Mutating an antibody against an Lrp/AsnC family regulator

The target is an Lrp/AsnC family transcriptional regulator from Paracoccus.

Target sequence: MRPVFVQFRCTPGKTYEVADAIYDREVVSELYSTSGEYDLLAKVYVPEDQDVGHYLSERLFDIPDISRTLTTMTFRAF

Starting antibody Fv, with VH and VL each numbered sequentially: VH: EVKLLESGPGLVQPSQTLSLTCTVSGFSLSRFAMSWVRQPPGKGLEWIAAIWYDGTENYNSALKSRLSINRDTSKSQVFLKMNSLQTEDTAIYFCTRDDFGGSPEYWGPGTMVTVSS VL: DIQMTQSPPSLSASLGDKVTITCQASQDIDNRLAWYQQKPGKAPRQLIRYASLFRLGTPSRFSGSGSGRDFSFSISNVASEDIASYYCLQSISPETFGAGTKLEIK

Modelled complex:
Amino acid sequence: MRPVFVQFRCTPGKTYEVADAIYDREVVSELYSTSGEYDLLAKVYVPEDQDVGHYLSERLFDIPDISRTLTTMTFRAF
Amino acid sequence: EVKLLESGPGLVQPSQTLSLTCTVSGFSLSRFAMSWVRQPPGKGLEWIAAIWYDGTENYNSALKSRLSINRDTSKSQVFLKMNSLQTEDTAIYFCTRDDFGGSPEYWGPGTMVTVSS
Amino acid sequence: DIQMTQSPPSLSASLGDKVTITCQASQDIDNRLAWYQQKPGKAPRQLIRYASLFRLGTPSRFSGSGSGRDFSFSISNVASEDIASYYCLQSISPETFGAGTKLEIK
Repeated sequence: MRPVFVQFRCTPGKTYEVADAIYDREVVSELYSTSGEYDLLAKVYVPEDQDVGHYLSERLFDIPDISRTLTTMTFRAF
Repeated sequence: EVKLLESGPGLVQPSQTLSLTCTVSGFSLSRFAMSWVRQPPGKGLEWIAAIWYDGTENYNSALKSRLSINRDTSKSQVFLKMNSLQTEDTAIYFCTRDDFGGSPEYWGPGTMVTVSS
Repeated sequence: DIQMTQSPPSLSASLGDKVTITCQASQDIDNRLAWYQQKPGKAPRQLIRYASLFRLGTPSRFSGSGSGRDFSFSISNVASEDIASYYCLQSISPETFGAGTKLEIK
């Protein structure tokens, strides 16, 4: 399992609905509300043998009221 | 895995104080609101009280004068106290973990409380 | 406090029917409404929240709609496993449940 970080920009006024839907998918280890261009930050552990883009898309990106995502890959933890 | 389990006295007498405990696992009480909901035999659901992740408490207005909700986040426990019990307080009492909108999403199995002399 | 008027108190349906349950709030609650199913002897299960948004695992034959004060919950193609009581809940503080609707299959 490797960690990736996903930021979500939500439709205004919909952040809690999106956060509930994200948690309901049971794939996120940590979820935070954030300031700036994005509204939510998630930490997701992805199996080493899976394409990160497909893994996230199948499980998270069909949630309504997400207008934009940014996925940050990781290489090494210190 | 999210788990919730209520425990209580079972049988109590009128005028006594009810003390219920909800023990949880699989999540932190510092991240989620928790509620108590009751159901008298053969009747509908009645929301009683909630404690939010920041410790803010909310109560059913009709019961508020008799209720106290508390928690111990380090022991993963939520407590309900209800004073001056009456026979109409006989019900199954459920503990819930609430979604971010404040609606119960995970439910314990409930504990039966009978108020009878 | 916000009162929830749920109708009807009971329903009798045949397999394959479409049934509709309504809840009316005494004041505007935007979309802060959830629907619950309770089978006999079991804890309730949340099916829908925010008026129309499904919990993961909710069968697609269930639906919810509405905003403001008037809300509907429907089951298309009613099946025997749908025998239960159904409740709405508004989540503006303090929370209140509707009185419930008992669904039976005839």

All structures and binding effects described here are predicted by computation, not measured in a laboratory.

The starting design is the initial reference. The first candidate, VL N31R, replaces a CDR-L1 asparagine that hydrogen-bonds to target Glu17. It is expected to reduce affinity sharply. No reliable binding pose emerges. Arginine complements glutamate in charge, but may be too long for this spot.

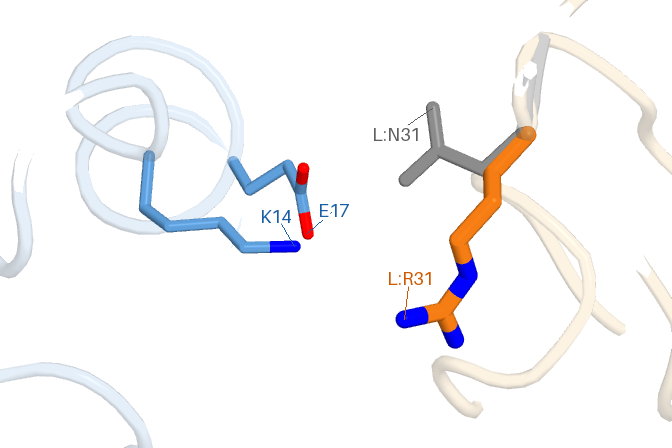
VL N31R overlaid on the reference pose near target Lys14 and Glu17, with the old side chain gray, the new one orange and target residues blue. Throughout, dashed lines are the polar contacts of just the one model drawn; the text follows the consensus of the predictions, so the two can differ.

VL Y50E+F54R+L56H alters CDR-L2. VL Tyr50 lies against target Glu17 and Asp20, hydrogen-bonding to the latter. VL Phe54 grazes target Asp24, while VL Leu56 packs against it and makes a backbone hydrogen bond. A large reduction in affinity is expected, and the pose becomes uncertain. Placing glutamate beside acidic target residues plausibly causes repulsion.

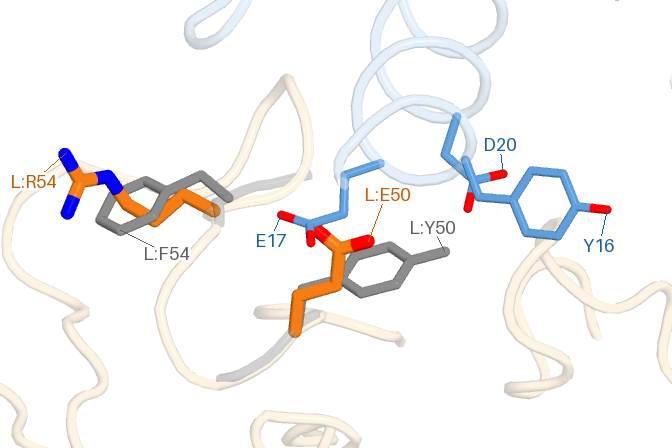
VL Y50E+F54R overlaid on the reference pose, with target Tyr16, Glu17 and Asp20.

Next is VH R31G+F100W with VL N31A+L53K. VH Phe100, in CDR-H3, rests against target Tyr16, Ala19, Asp20 and Tyr23, with a backbone hydrogen bond to Asp20. VH Arg31 brushes target Tyr23, Leu31 and Tyr32, and VL Asn31 and Leu53 meet target Glu17. Expected affinity falls steeply, with no dependable pose. Tryptophan may crowd its site, though any of these mutations could contribute.

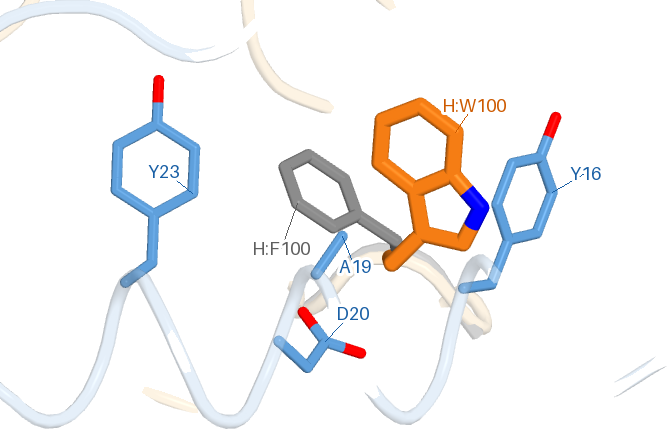
VH F100W overlaid on the reference pose, with target Tyr16, Ala19, Asp20 and Tyr23.

VH F100K with VL F54R+R55K replaces the same CDR-H3 ring, the light VL Phe54 contact and VL Arg55, which forms a salt bridge with target Asp24. The combination is expected to reduce affinity. Its pose is unresolved, but charged lysine seems a poor match for the partly nonpolar surface around target Tyr16.

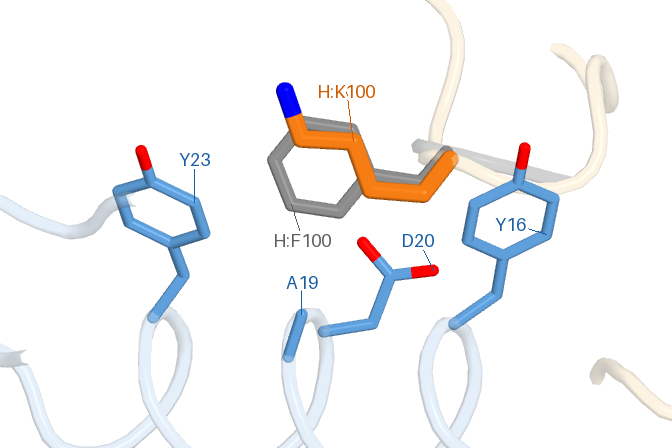
VH F100K beside target Tyr16, Ala19, Asp20 and Tyr23.

In VH F100I with VL Y50N+R55I, the mutations fall on aromatic residues that meet target Asp20 and the arginine paired with target Asp24. Affinity is expected to drop greatly, and the antibody cannot be placed reliably. Isoleucine cannot form a salt bridge and asparagine has less reach than tyrosine, so several contacts may fail together.

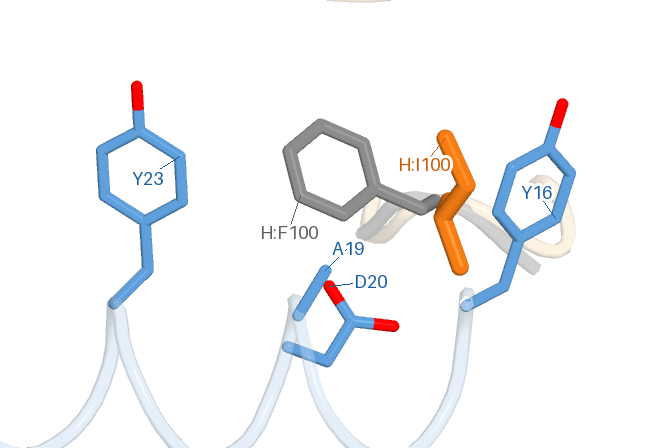
VH F100I overlaid on the reference pose, with target Tyr16, Ala19, Asp20 and Tyr23.

VH Y106P with VL N31I+Y50Q+F54L changes VH Tyr106 and VL Phe54, which skim target Glu26 and Asp24 respectively, along with the VL hydrogen bonds to target Glu17 and Asp20. This candidate is expected to reduce affinity substantially. Without a credible pose, lost hydrogen bonds and proline strain in CDR-H3 both remain possible causes.

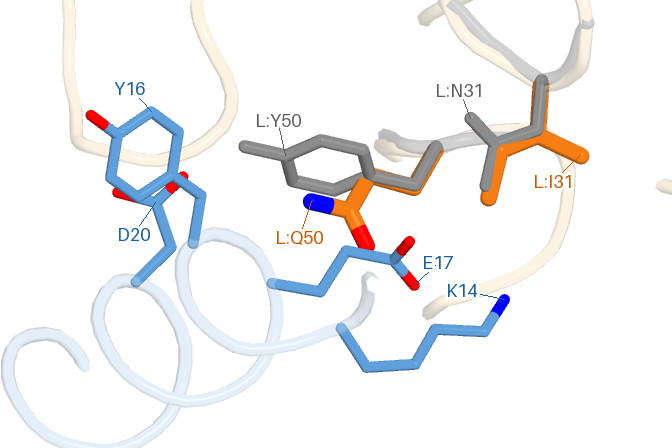
VL Y50Q+N31I overlaid on the reference pose, with target Lys14, Tyr16, Glu17 and Asp20.

VH F100R with VL Y50N+L56Y exchanges the rings against target Asp20 and the leucine against target Asp24. Much lower affinity is expected, and no clear pose results. The added positive charge apparently cannot make up for the lost ring packing.

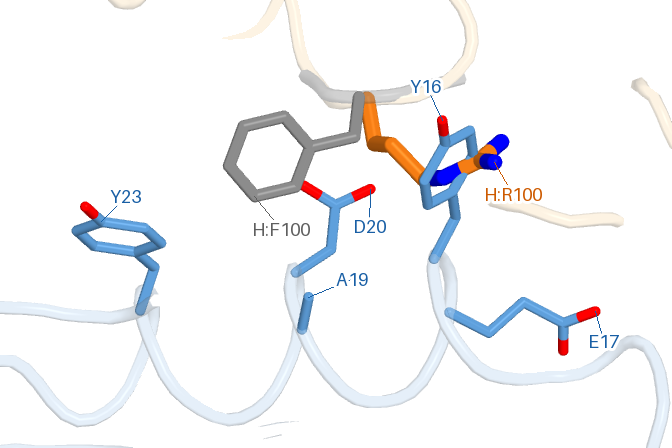
VH F100R overlaid on the reference pose, with target Tyr16, Glu17, Ala19, Asp20 and Tyr23.

VL R49Q+Y50H+F54L+R55N reaches into the framework. VL Arg49 packs against target Asp20, hydrogen-bonds to its backbone and, like VL Arg55, pairs with target Asp24. The neighboring VL Tyr50 and Phe54 contacts are also affected. The expected reduction in affinity is severe, with the pose undetermined. Neutral amides probably leave target Asp24 without a countercharge.

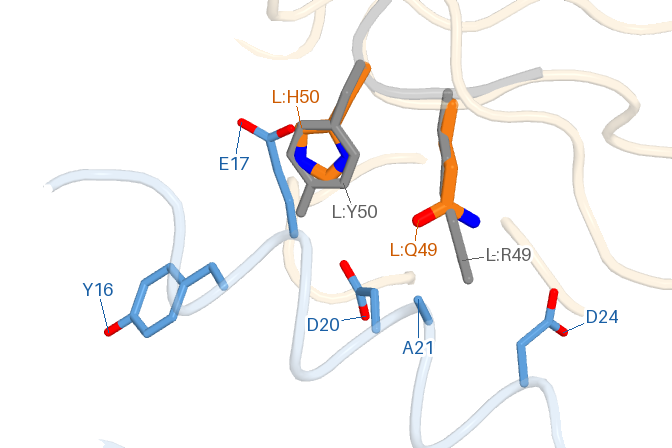
VL Y50H+R49Q overlaid on the reference pose, with target Tyr16, Glu17, Asp20, Ala21 and Asp24.

Another candidate joins VH F100T+G101L to VL Y50F+R55K. VH Gly101 just touches target Asp20, which VH Phe100 and VL Tyr50 also contact, and VL Arg55 pairs with target Asp24. Affinity is expected to fall markedly, and no pose is trustworthy. Phenylalanine lacks tyrosine's hydrogen-bonding hydroxyl, but the smaller threonine or the bulk replacing glycine could matter as much.

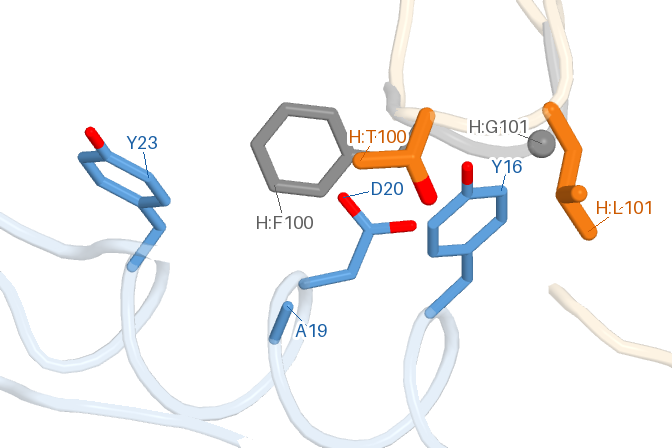
VH F100T+G101L overlaid on the reference pose, with target Tyr16, Ala19, Asp20 and Tyr23.

VH F100I with VL R49K+Y50K replaces residues that all pack against and hydrogen-bond to target Asp20. It is expected to reduce affinity heavily, leaving the pose in doubt. Lysine offers a suitable charge, yet may reproduce neither arginine's broad hydrogen-bonding group nor tyrosine's flat face.

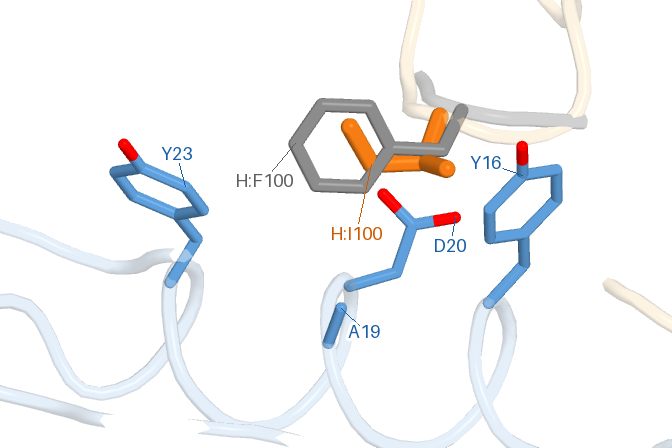
VH F100I overlaid on the reference pose, with target Tyr16, Ala19, Asp20 and Tyr23.

With VL Y50P+L53H+L56N, the tyrosine bonded to target Asp20 changes alongside the leucines against target Glu17 and Asp24. A major reduction in affinity is expected. No settled pose is found. Proline removes the ring and hydroxyl and might also distort CDR-L2.

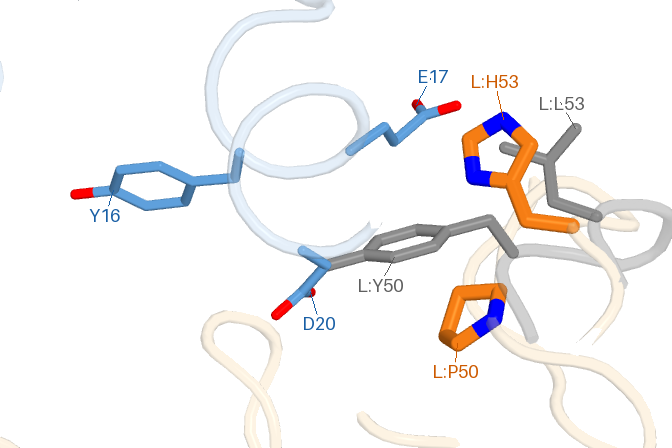
VL Y50P+L53H overlaid on the reference pose, with target Tyr16, Glu17 and Asp20.

VL R49V changes only the framework arginine spanning target Asp20 and Asp24. This mutation is expected to reduce affinity drastically. The pose is unreliable, probably because short, neutral valine can supply neither the salt bridge nor the hydrogen bond to the target backbone.

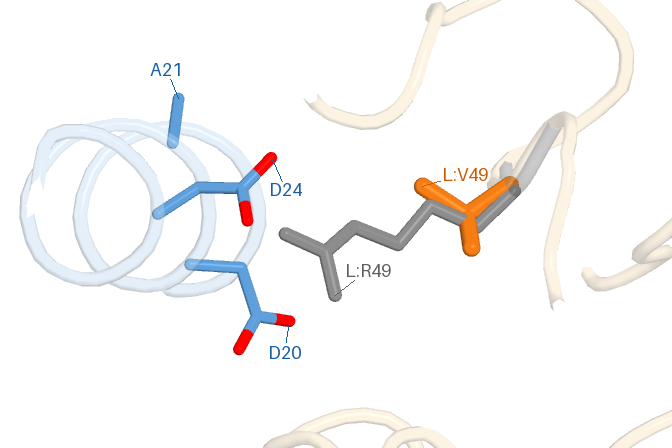
VL R49V overlaid on the reference pose, with target Asp20, Ala21 and Asp24.

VL L53I+F54Y+R55K+L56Y alters the leucine against target Glu17 and the CDR-L2 stretch facing target Asp24. It is expected to leave affinity essentially unchanged, and the reference stays. VL Ile53 only grazes target Glu17, and VL Tyr54 makes no lasting contact. VL Lys55 keeps the salt bridge, while VL Tyr56 retains the backbone hydrogen bond and extends its packing to target Arg25. VH Glu105 now lies near the similarly charged target Asp24. Small gains and losses may cancel.

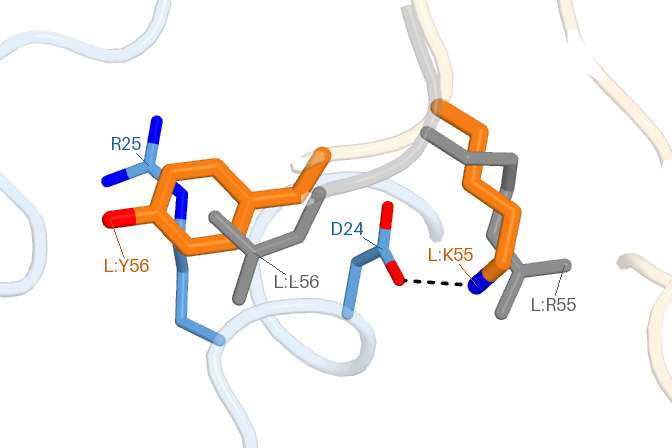
VL L56Y+R55K beside target Asp24 and Arg25.

VH F100N alone replaces the ring lying against target Tyr16, Ala19, Asp20 and Tyr23. Expected affinity is far lower, and no convincing pose remains. Asparagine has the same backbone for hydrogen bonding, so the loss of a hydrophobic side chain is the likelier cause.

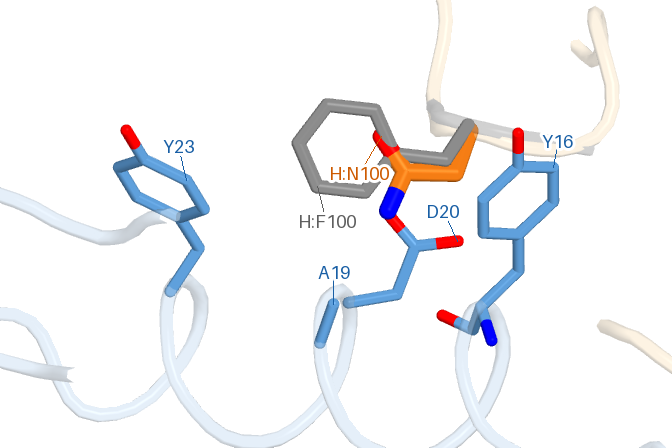
VH F100N overlaid on the reference pose, with target Tyr16, Ala19, Asp20 and Tyr23.

VH F32Y+D99G is paired with VL R49H+Y50R. VH Phe32 rests on target Tyr23, and VH Asp99 presses against target Asp20 despite their like charges. VL Arg49 and Tyr50 hydrogen-bond to that same aspartate. The candidate is expected to reduce affinity strongly and has no well-defined pose. Losing VL Arg49 and Tyr50 may outweigh any relief of repulsion.

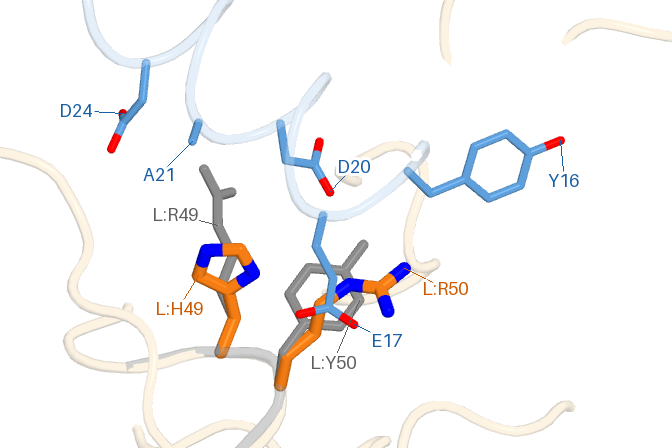
VL Y50R+R49H overlaid on the reference pose, with target Tyr16, Glu17, Asp20, Ala21 and Asp24.

VH F32L+W52D+F100L comes with VL F54R. Both VH phenylalanines contact target Tyr23, with VH Phe100 also covering target Tyr16, Ala19 and Asp20. VH Trp52 has no persistent target contact, and VL Phe54 skims target Asp24. This combination is expected to enhance affinity and becomes the reference.

VH Leu100 keeps the packing on target Tyr16 and Asp20 and the backbone hydrogen bond. VH Leu32 and Asp52 make no steady contact, and VL Arg54 only brushes target Asp24. VH Glu105 no longer sits close to target Asp20. Less repulsion and a favorable nearby arginine could help, but the contacts single out no mutation.

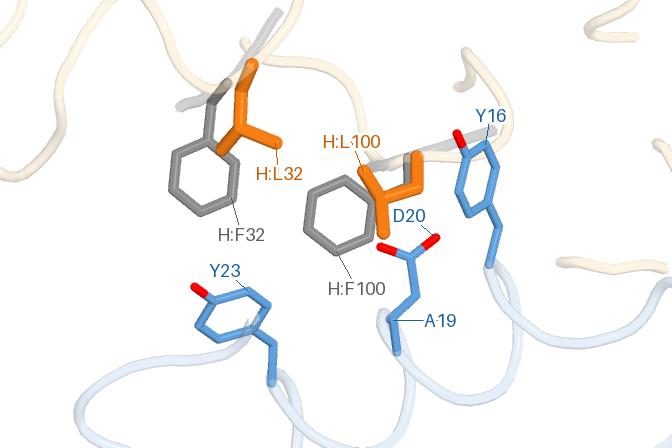
VH F100L+F32L beside target Tyr16, Ala19, Asp20 and Tyr23.

On this new reference, VL L56Q replaces a leucine that packs against target Asp24 and Glu26 and bonds to Asp24 through its backbone. An enhancement of affinity is expected, so the mutation is carried forward. VL Gln56 keeps the Asp24 contacts but loses Glu26, and VH Glu105 again approaches target Asp20. These contacts do not explain the gain, although glutamine may suit the charged surroundings better than leucine.

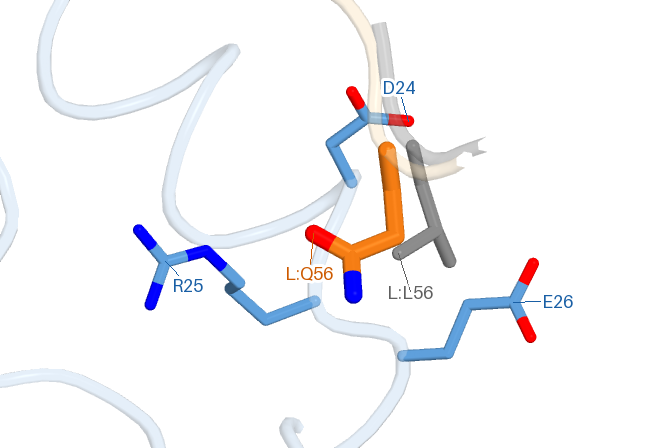
VL L56Q beside target Asp24, Arg25 and Glu26.

VH D99T+E105S with VL E95R replaces acidic residues. VH Asp99 and Glu105 both lie close to target Asp20, whereas VL Glu95, in CDR-L3, has no stable target contact. The candidate is expected to enhance affinity and becomes the reference.

VH Thr99 still packs against target Asp20, now without a competing charge, while VH Ser105 and VL Arg95 make no steady contact. Elsewhere, VH Val2 gains packing and a backbone hydrogen bond with target Glu26, and VH Arg31 forms a salt bridge with target Glu30. The hydrogen bonds from VL Asn31 to target Glu17 and from the VL Gln56 backbone to target Asp24 disappear, as does VL Tyr50's packing on target Asp20. Reduced repulsion is a plausible explanation, though no mutation is tested alone.

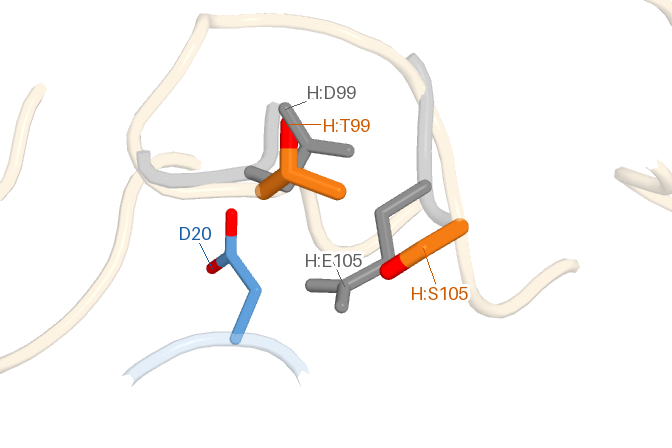
VH D99T+E105S beside target Asp20.

This is the best design overall, carrying VH F32L+W52D+D99T+F100L+E105S and VL F54R+L56Q+E95R. It is expected to enhance affinity greatly over the start, and its modelled interface is well defined.

Final sequence: VH: EVKLLESGPGLVQPSQTLSLTCTVSGFSLSRLAMSWVRQPPGKGLEWIAAIDYDGTENYNSALKSRLSINRDTSKSQVFLKMNSLQTEDTAIYFCTRDTLGGSPSYWGPGTMVTVSS VL: DIQMTQSPPSLSASLGDKVTITCQASQDIDNRLAWYQQKPGKAPRQLIRYASLRRQGTPSRFSGSGSGRDFSFSISNVASEDIASYYCLQSISPRTFGAGTKLEIK

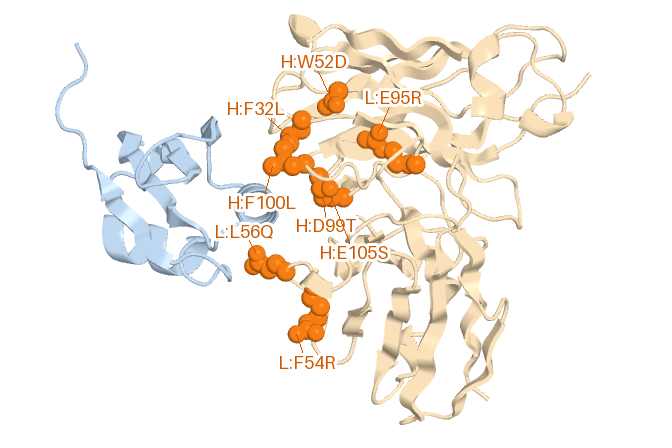
The final complex, with the target pale blue, the antibody pale orange and side chains that differ from the start shown as orange spheres.

The predictions favor a binder that complements the acidic helix bearing target Glu17, Asp20 and Asp24. They favor arginine at VL 49, spanning Asp20 and Asp24, and a positive side chain at VL 55. VL Tyr50 hydrogen-bonds to target Asp20 and joins VL Leu53 against target Glu17. Every candidate replacing that tyrosine fares poorly, though always with other mutations present. At VH 100, a hydrophobic leucine or phenylalanine suits target Tyr16 and Asp20.

Around this core, the final model favors polar contacts: VL Gln56 with target Arg25, VH Tyr106 and the VH Val2 backbone with target Glu26, and VH Arg31 with target Glu30, Leu31 and Tyr32. VH Leu32 also packs against target Tyr23 in that model. The predictions prefer neutral residues to acids at VH 99 and 105, and argue against valine at VL 49, asparagine at VH 100 and arginine at VL 31. Even on this acidic surface, added positive charge appears to be no substitute for a good fit.